Researcher: The target is a PH domain-containing protein from Actinomycetes, possibly just one domain of it: MSYGVLVSKTGHLMVETTGAGGDSDTDAALDRFQLLWGGASVPGRLTLTKLHLNYIPNRAGRGMAMLNLNLRDITEVEIGGGRVSKVVGLRTPRHVVRIRCLGAPALATEVAELVADLKRHHRRV

The starting binder is a nanobody: EVQLVESGGGVVQPGGSLRLSCAASGFTFSSYKMYWYRQAAGIERELIASITRSGTKDYADSVKGRFTISRDNSENTMYLQMNSLRAEDTGLYYCVKLNITRRINLDSDNYDHWGQGTLVTVSS

Structure prediction before any mutation:
């Protein structure tokens, strides 16, 4: 087992702006991704840990920053797309990240469980 | 229809043991992380244990070393073995899963599906 990696798979990722405001490191990283890729659907590899979803585009040059999403900044998870080509939607305060991959519903479930676990640990004792 | 039905609660002396079961139906049990919560009178619900679809377990410090969570995916059942019970373990015990259909708001309180609970009483 790789250190802390729960899922590793290829797919396509795009980022769309949905709002303004907010200072999260995740929204800042998504702004930078959009500067490089715009609204393109970007092929690459995602990895998922208990704390982060990382994305490395296939065509990133050496030293290009990977996209690193802090799971705590995800406010909503959705499953969209057609019967064959499902898409995970991961919403942050200012963006939505859409991921097309095989097994997208299972990925969506696992991300939602991880985020819920993180948020439950912040409730009052 | 999703159903989670807890059983195995009862009255036990301090230091005793109980085994709780959660029978699941109406969803693909093997695809979900499962949770045990408990609630004593007058206090907030406490997450006490969880088990991933692959069997990785996690526990609250209050029960670590005394409680063991397990699952049998072929029987659609989760278990909680409770040893060395204490008066403070008294409460209603619930099995829980996330209710994920198409869209889930993770800043909301209402995204979980809860069983009805089984009562554990540790008499002093």
């Amino acid at each position: 087992m790789s250190y802390g990696v729960l899922v590793s798979k290829t797919g396509h990722l795009m980022v769309e702006t949905t709002g303004a405001g907010g200072d999260s490191d995740t929204d800042a990283a998504l702004d930078r991704f959009q500067l490089l890729w715009g609204g393109a659907s970007v092929p690459g590899r995602l990895t998922l840990t208990k704390l982060h979803l990382n994305y490395i585009p296939n065509r990133a040059g050496r030293g290009m920053a990977m996209l690193n999403l802090n799971l705590r900044d995800i406010t909503e998870v959705e499953i969209g797309g057609g019967r064959v080509s499902k898409v995970v939607g991961l919403r942050t305060p200012r963006h939505v990240v859409r991921i097309r991959c095989l097994g997208a519903p299972a990925l969506a479930t696992e991300v939602a469980e991880l985020v819920a676990d993180l948020k439950r640990h912040h409730r009052r004792v | 229809e999703v159903q989670l039905v807890e059983s195995g609660g009862g009255v036990v002396q301090p230091g005793g043991s109980l085994r709780l079961s959660c029978a699941a139906s109406g969803f693909t049990f093997s695809s979900y992380k499962m949770y045990w919560y408990r609630q004593a009178a007058g206090i907030e619900r406490e997450l006490i244990a969880s088990i991933t679809r692959s069997g990785t377990k996690d526990y609250a410090d209050s029960v670590k070393g005394r409680f063991t969570i397990s699952r049998d995916n072929s029987e659609n059942t989760m278990y909680l073995q409770m040893n060395s019970l204490r008066a403070e373990d008294t409460g209603l015990y619930y099995c829980v899963k996330l209710n994920i259909t198409r869209r889930i708001n993770l800043d909301s309180d209402n995204y979980d599906h809860w069983g009805q609970g089984t009562l554990v009483t540790v008499s002093s």

Where does it sit?

Modeller: Its CDR3 pairs backbone to backbone with the target strand T75 to I79, while side chains cover the target helix from T109 to K119 and the adjoining R120. Numbering is sequential along each chain, not an antibody scheme. All structures and binding outcomes here are computed rather than measured.

Researcher: Take binder mutations R103->K/N105->D/D107->Y. R103 salt-bridges target E76 and E78, N105 grazes target T75 and E76, and D107 pairs with target K119. Tighter, looser, or the same?

Modeller: Far looser in the prediction, with no reliable pose. A lost salt bridge and a new acid near target E76 may both contribute. The starting nanobody remains the working design, the base for each step until something beats it.

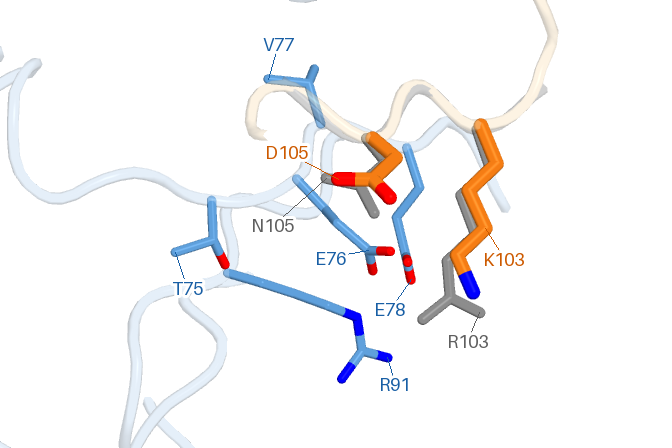
R103->K/N105->D near target T75, E76 and E78, with old side chains gray, new ones orange and target residues blue. Here and below, any dashes link polar atoms that lie close in one sampled model; a bond that most other predictions lack is treated as absent in the text.

Researcher: Y35 hydrogen-bonds to target D117 and R120, and I100 rests against target T109. Does Y35->Q/I100->L/R103->W reduce the hold?

Modeller: Yes, the predicted hold drops sharply, and placement is uncertain. Tryptophan cannot replace arginine's salt bridges, which is one possible cause.

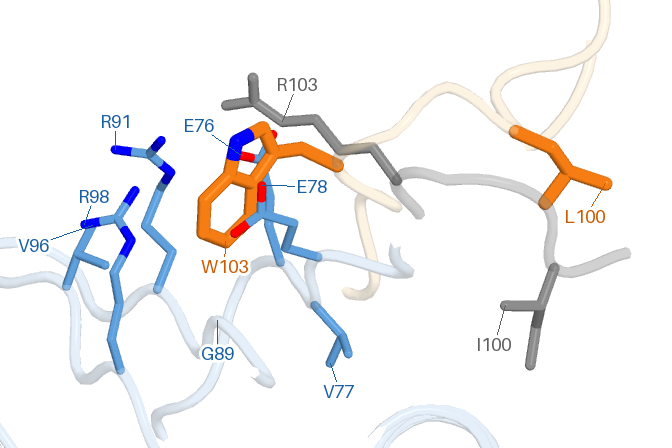
R103->W/I100->L with target E76, E78 and R91.

Researcher: L98 lies against the target helix, I104 and L106 contact target V77, and D112 pairs with target R120. Does L98->E/I104->Y/L106->F/D112->K hold any differently?

Modeller: Yes, it is predicted to lose much of its hold, with no convincing pose. Glutamate near target E113 and lysine near target R120 could both be repelled.

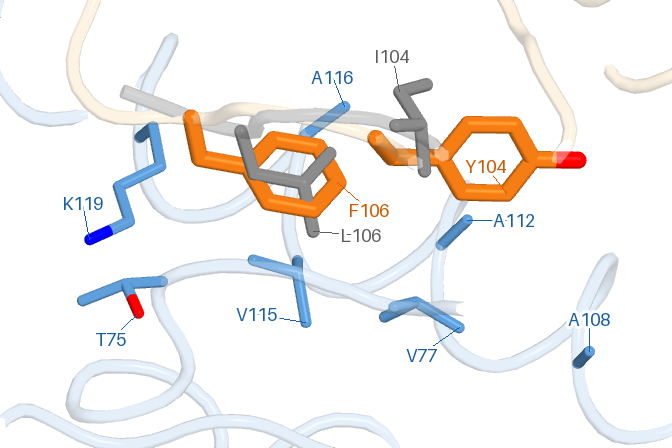
L106->F/I104->Y with target V77, A112 and V115.

Researcher: R102 bonds through its backbone to target I79, and Y111 touches target A116. Your verdict on R102->W/Y111->W/D112->E?

Modeller: Much looser, as modelled. No dependable pose shows why, though two tryptophans may be hard to accommodate.

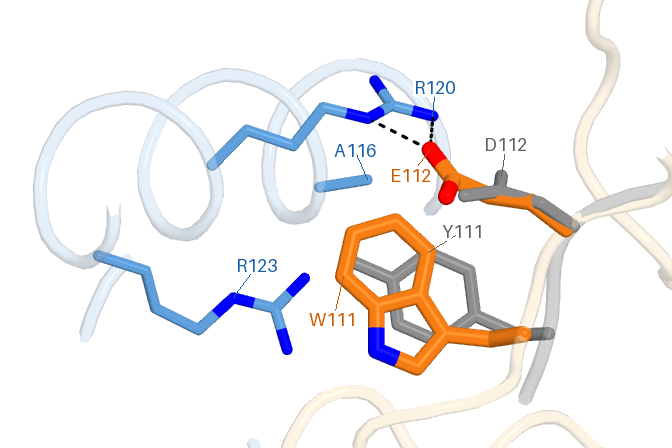
Y111->W/D112->E with target A116, R120 and R123.

Researcher: Binder K57 has no lasting target contact, while D107 and D112 form salt bridges. Does K57->T/R102->P/D107->Y/D112->Y weaken binding?

Modeller: Yes, predicted binding weakens. P102 keeps the backbone bond, Y107 touches target T75, and Y112 hydrogen-bonds to target R120. Losing both salt bridges and some packing by binder Y35 and L98 may explain it.

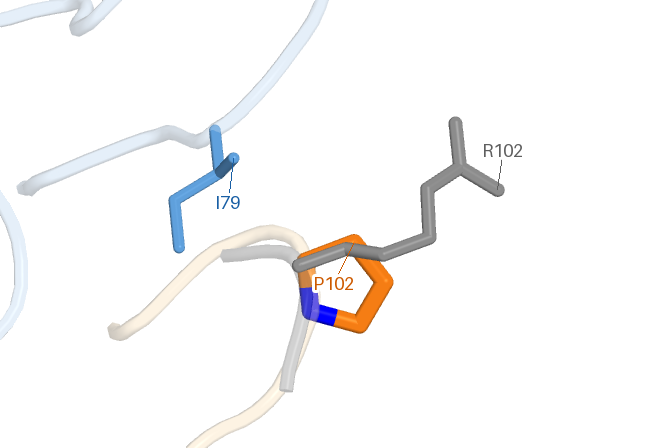
R102->P beside target I79.

Researcher: Y35->K/L98->K/R103->Y/D107->Y replaces two residues facing the target helix and two that form salt bridges. Does the hold change?

Modeller: Yes, the computed hold is far poorer, without a settled pose. Burying lysine where leucine covered target A112 and A116 could be costly.

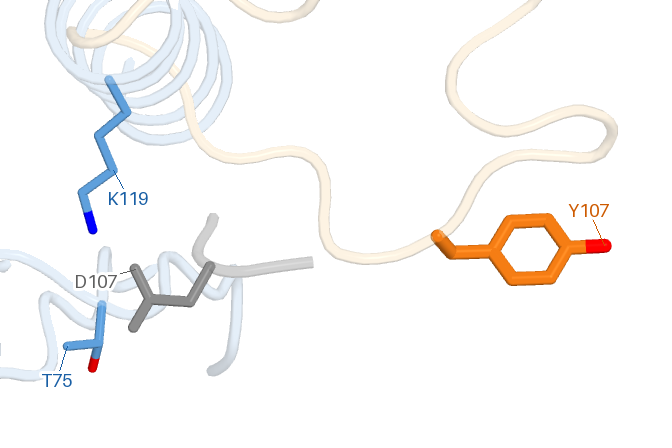
D107->Y laid onto the earlier design's pose, near target T75 and K119.

Researcher: Binder R53 salt-bridges target E110 and E113. Is Y35->K/R53->Y/R103->L tighter, looser, or the same?

Modeller: Far looser by prediction, with no trustworthy placement. Both acidic patches on the target lose an arginine partner, and K35 may repel target R120. Any of these could be responsible.

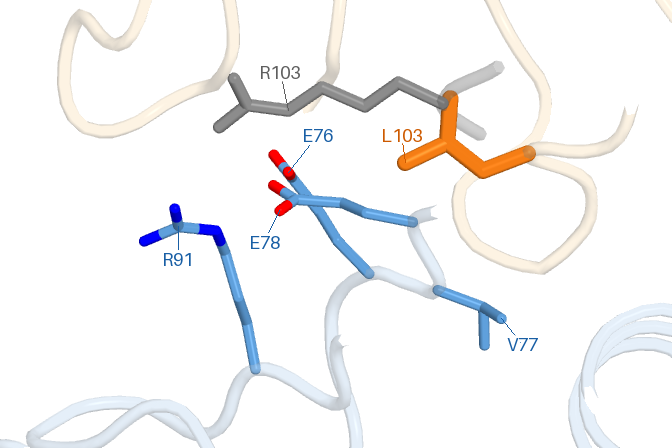
R103->L with target E76, E78 and R91.

Researcher: N105->L/D107->Y alters two residues beside target T75. Does it reduce the hold?

Modeller: Yes, the expected hold is greatly reduced, and the pose is unclear. Y107 is compatible with a pose in step five, so L105 may contribute, but the accompanying mutations differ.

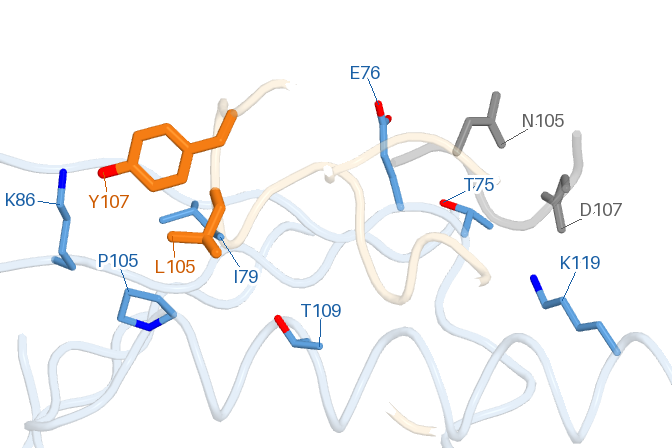
N105->L/D107->Y laid onto the earlier design's pose, with target T75, E76 and K119.

Researcher: L98 covers target A112, E113 and A116, and L106 sits against target V77, V115 and A116. If we swap in L98->Y/L106->T, does the binder hold differently?

Modeller: Yes, it loses much of its modelled hold and cannot be placed reliably. Threonine is probably too small and polar for that hydrophobic patch, or tyrosine too bulky against the helix.

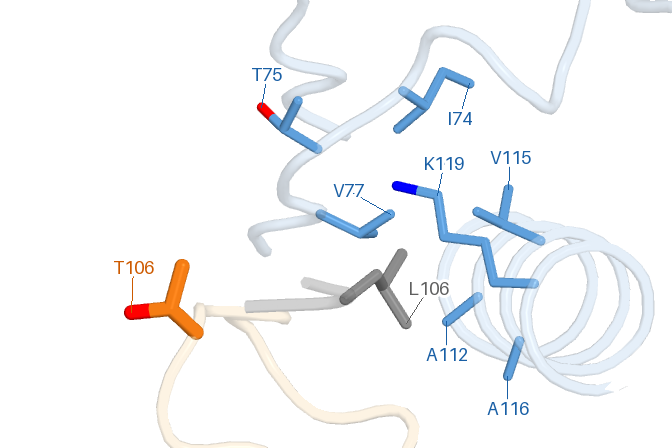
L106->T laid onto the earlier design's pose, with target V77, V115 and A116.

Researcher: D107->Y/D112->Y replaces only the partners of target K119 and R120. What is the verdict?

Modeller: Looser, in the prediction. Y107 touches target T75, and its backbone hydrogen-bonds to target R123, while Y112 only brushes the target. Target R120 gains contact with binder L47 but loses packing from Y35 and a hydrogen bond from Y37. The new contacts seem not to repay the lost ones, which include two salt bridges.

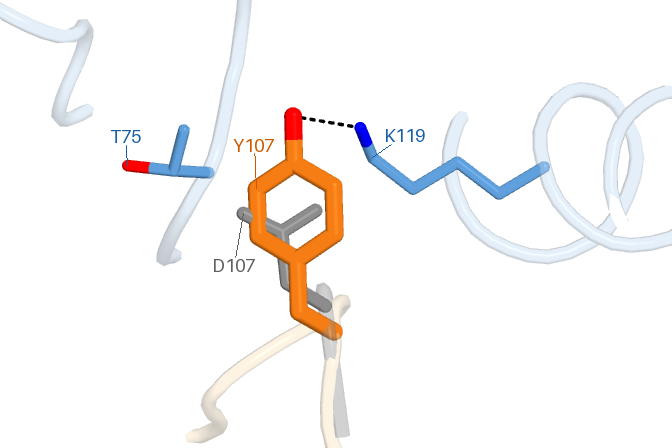
D107->Y with target T75 and K119.

Researcher: Y32->V/D107->P/D112->M changes those same aspartates, plus a tyrosine resting on target T109. Does binding suffer?

Modeller: Yes, computed binding falls steeply, with no credible pose. Besides removing a salt bridge, proline at 107 might distort CDR3 where it leaves the target strand.

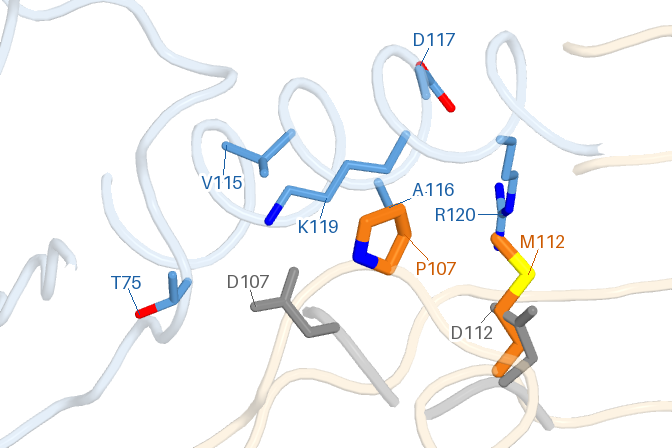
D107->P/D112->M laid onto the earlier design's pose, with target T75, K119 and R120.

Researcher: L98 and Y111 both touch target A116, and R102 pairs with target I79. Does L98->G/R102->S/Y111->F alter the hold?

Modeller: Yes, the predicted hold is much weaker, and placement is doubtful. Glycine could leave a gap over the helix. Every variant replacing L98 fares badly, though none changes it alone.

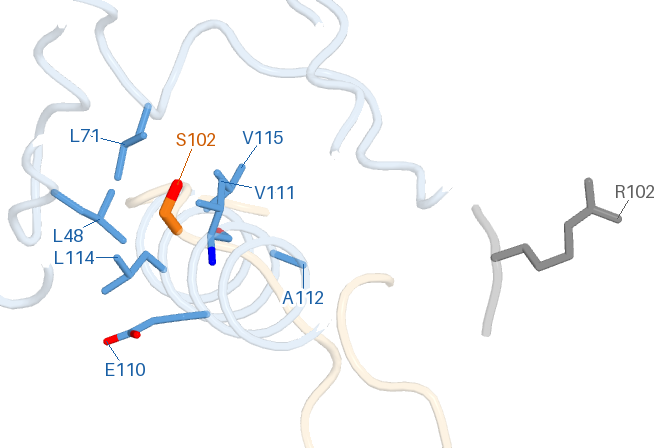
R102->S laid onto the earlier design's pose, with target L48, L71, V111 and L114.

Researcher: Binder S54 makes no persistent contact, and D112 pairs with target R120. Your verdict on S54->R/D112->Y?

Modeller: Far tighter, as predicted, and this becomes the working design. R54 lies against target L6, hydrogen-bonds to its backbone and takes over the salt bridge to target E110 from binder R53. Y112 hydrogen-bonds to target R120, which trades packing from binder Y35 for L47. Since Y112 also appears in poorer variants, the wider interface made by R54 is the likelier cause, though it is not isolated.

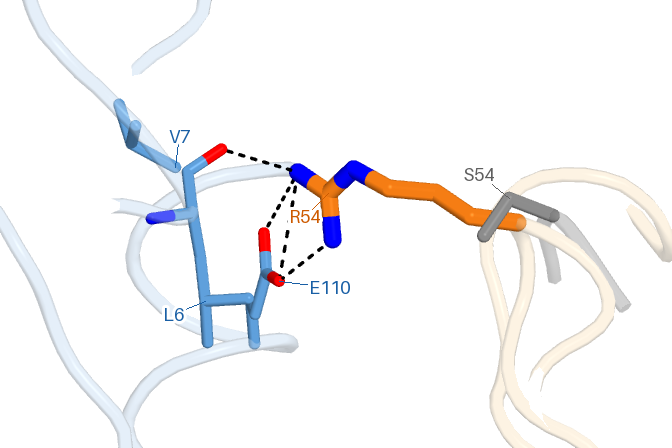
S54->R with target L6, V7 and E110.

Researcher: R53 now touches target E110 and salt-bridges E113, while I104 meets target V77 with both backbone and side chain. Does R53->E/I104->L reduce the hold?

Modeller: Yes, the modelled hold falls far below the working design's, with no secure pose. Placing glutamate between two target glutamates probably causes repulsion, although leucine may also suit the strand pairing less well than isoleucine.

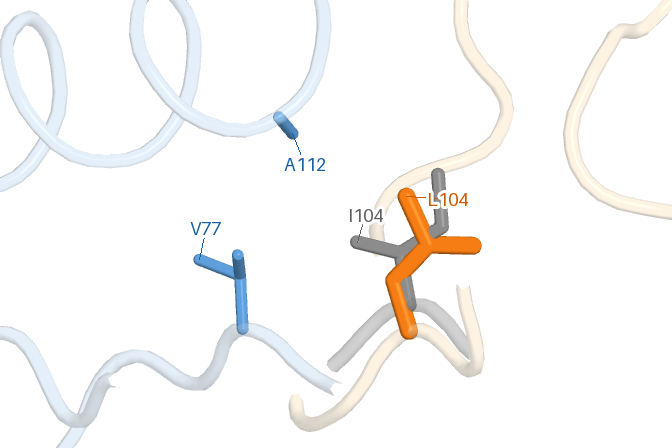
I104->L with target V77 and A112.

Researcher: In the working design, D109 salt-bridges target R123, and R102 still pairs with target I79. Does R102->P/D109->E hold any differently?

Modeller: Yes, it is expected to lose hold. P102 keeps the backbone bond, but E109 finds no lasting partner, and binder R54, I104 and L106 each lose some packing. The missing salt bridge is a plausible cause.

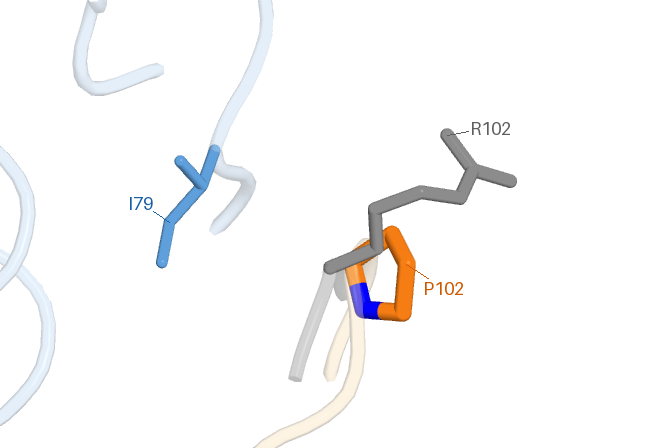
R102->P next to target I79.

Researcher: F29->I/T52->D/R102->P combines that proline with mutations at two positions lacking regular target contact. Tighter, looser, or the same?

Modeller: Tighter by prediction, so all three join the working design. Neither I29 nor D52 engages the target steadily, and P102 keeps its bond, as proline's carbonyl can still accept one. Binder Y35 regains packing on target D117 and R103 adds some on target E76, while I104 loses some on target V77. These shifts do not clearly explain the gain, and P102 occurs in both better and worse variants.

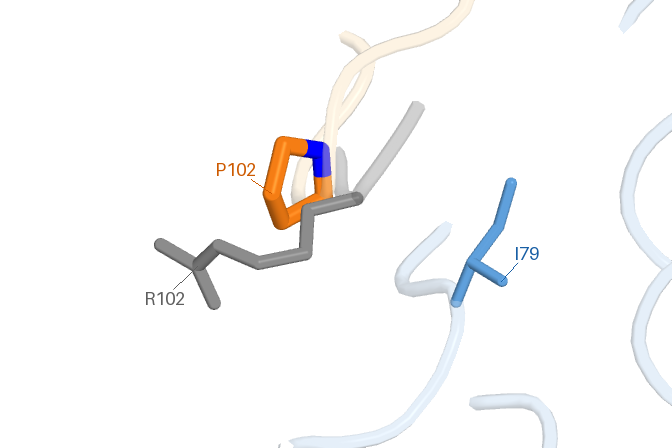
R102->P with target I79.

Researcher: Consider S31->N/N99->K/L106->M/Y111->L. S31 and N99 have no stable target contact, L106 fills the patch between strand and helix, and Y111 contacts target A116 and H121. Is the hold reduced?

Modeller: No, the predicted hold becomes firmer, and these mutations are kept. M106 retains leucine's contacts and adds packing on target T75, E76 and K119. L111 only grazes target A116, N31 and K99 make no lasting contact, and binder Y37 gains a hydrogen bond to target R120, while R103, N105 and D107 lose some packing. Methionine's longer, flexible side chain may fit the groove better, but four mutations arrive together.

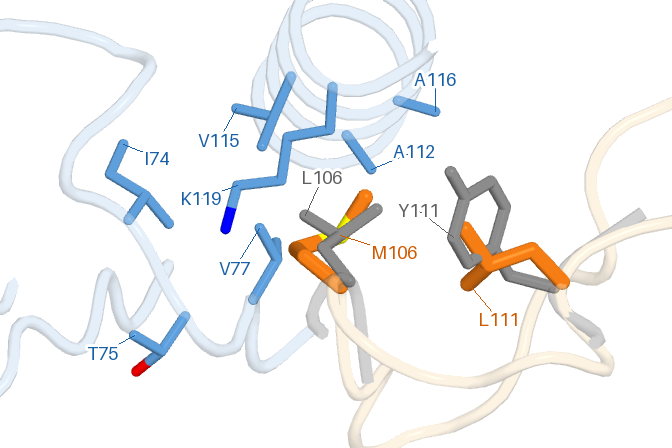
L106->M/Y111->L with target T75, V77, V115, A116 and K119.

Researcher: Which design is best overall?

Modeller: That last one, carrying F29->I/S31->N/T52->D/S54->R/N99->K/R102->P/L106->M/Y111->L/D112->Y. Its interface is modelled with confidence, and it is predicted to bind far better than the start: EVQLVESGGGVVQPGGSLRLSCAASGFTISNYKMYWYRQAAGIERELIASIDRRGTKDYADSVKGRFTISRDNSENTMYLQMNSLRAEDTGLYYCVKLKITPRINMDSDNLYHWGQGTLVTVSS

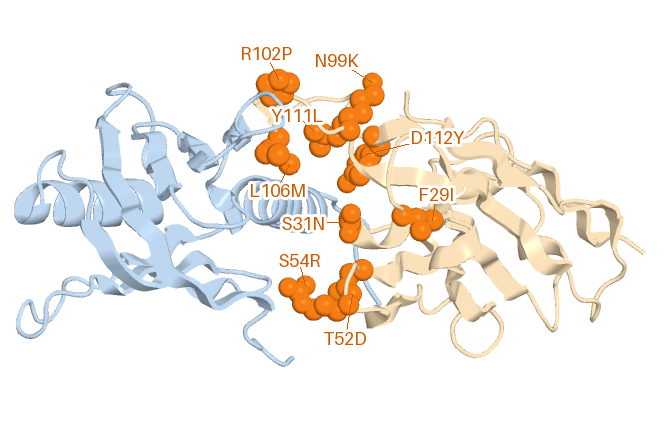
The whole final complex, with the target pale blue, the binder pale orange and side chains that differ from the start as orange spheres.

Researcher: What does this target want from a binder?

Modeller: The predictions favor a CDR3 whose backbone at 102, 104 and 106 pairs with target I79, V77 and T75. They favor aliphatic side chains against the helix, with leucine at binder 98 and methionine or leucine at 106. Arginines at binder 53, 54 and 103 suit the acidic patches at target E110 and E113, and E76 and E78. Binder K33 and Y35 engage target D117, D107 pairs with target K119, and tyrosines at 37 and 112 hydrogen-bond to target R120.

They disfavor variants that remove the arginines at 53 or 103, replace L98 or D107, put a small polar residue at 106, or bring like charges together. Because every step combines mutations, each of these preferences remains an inference.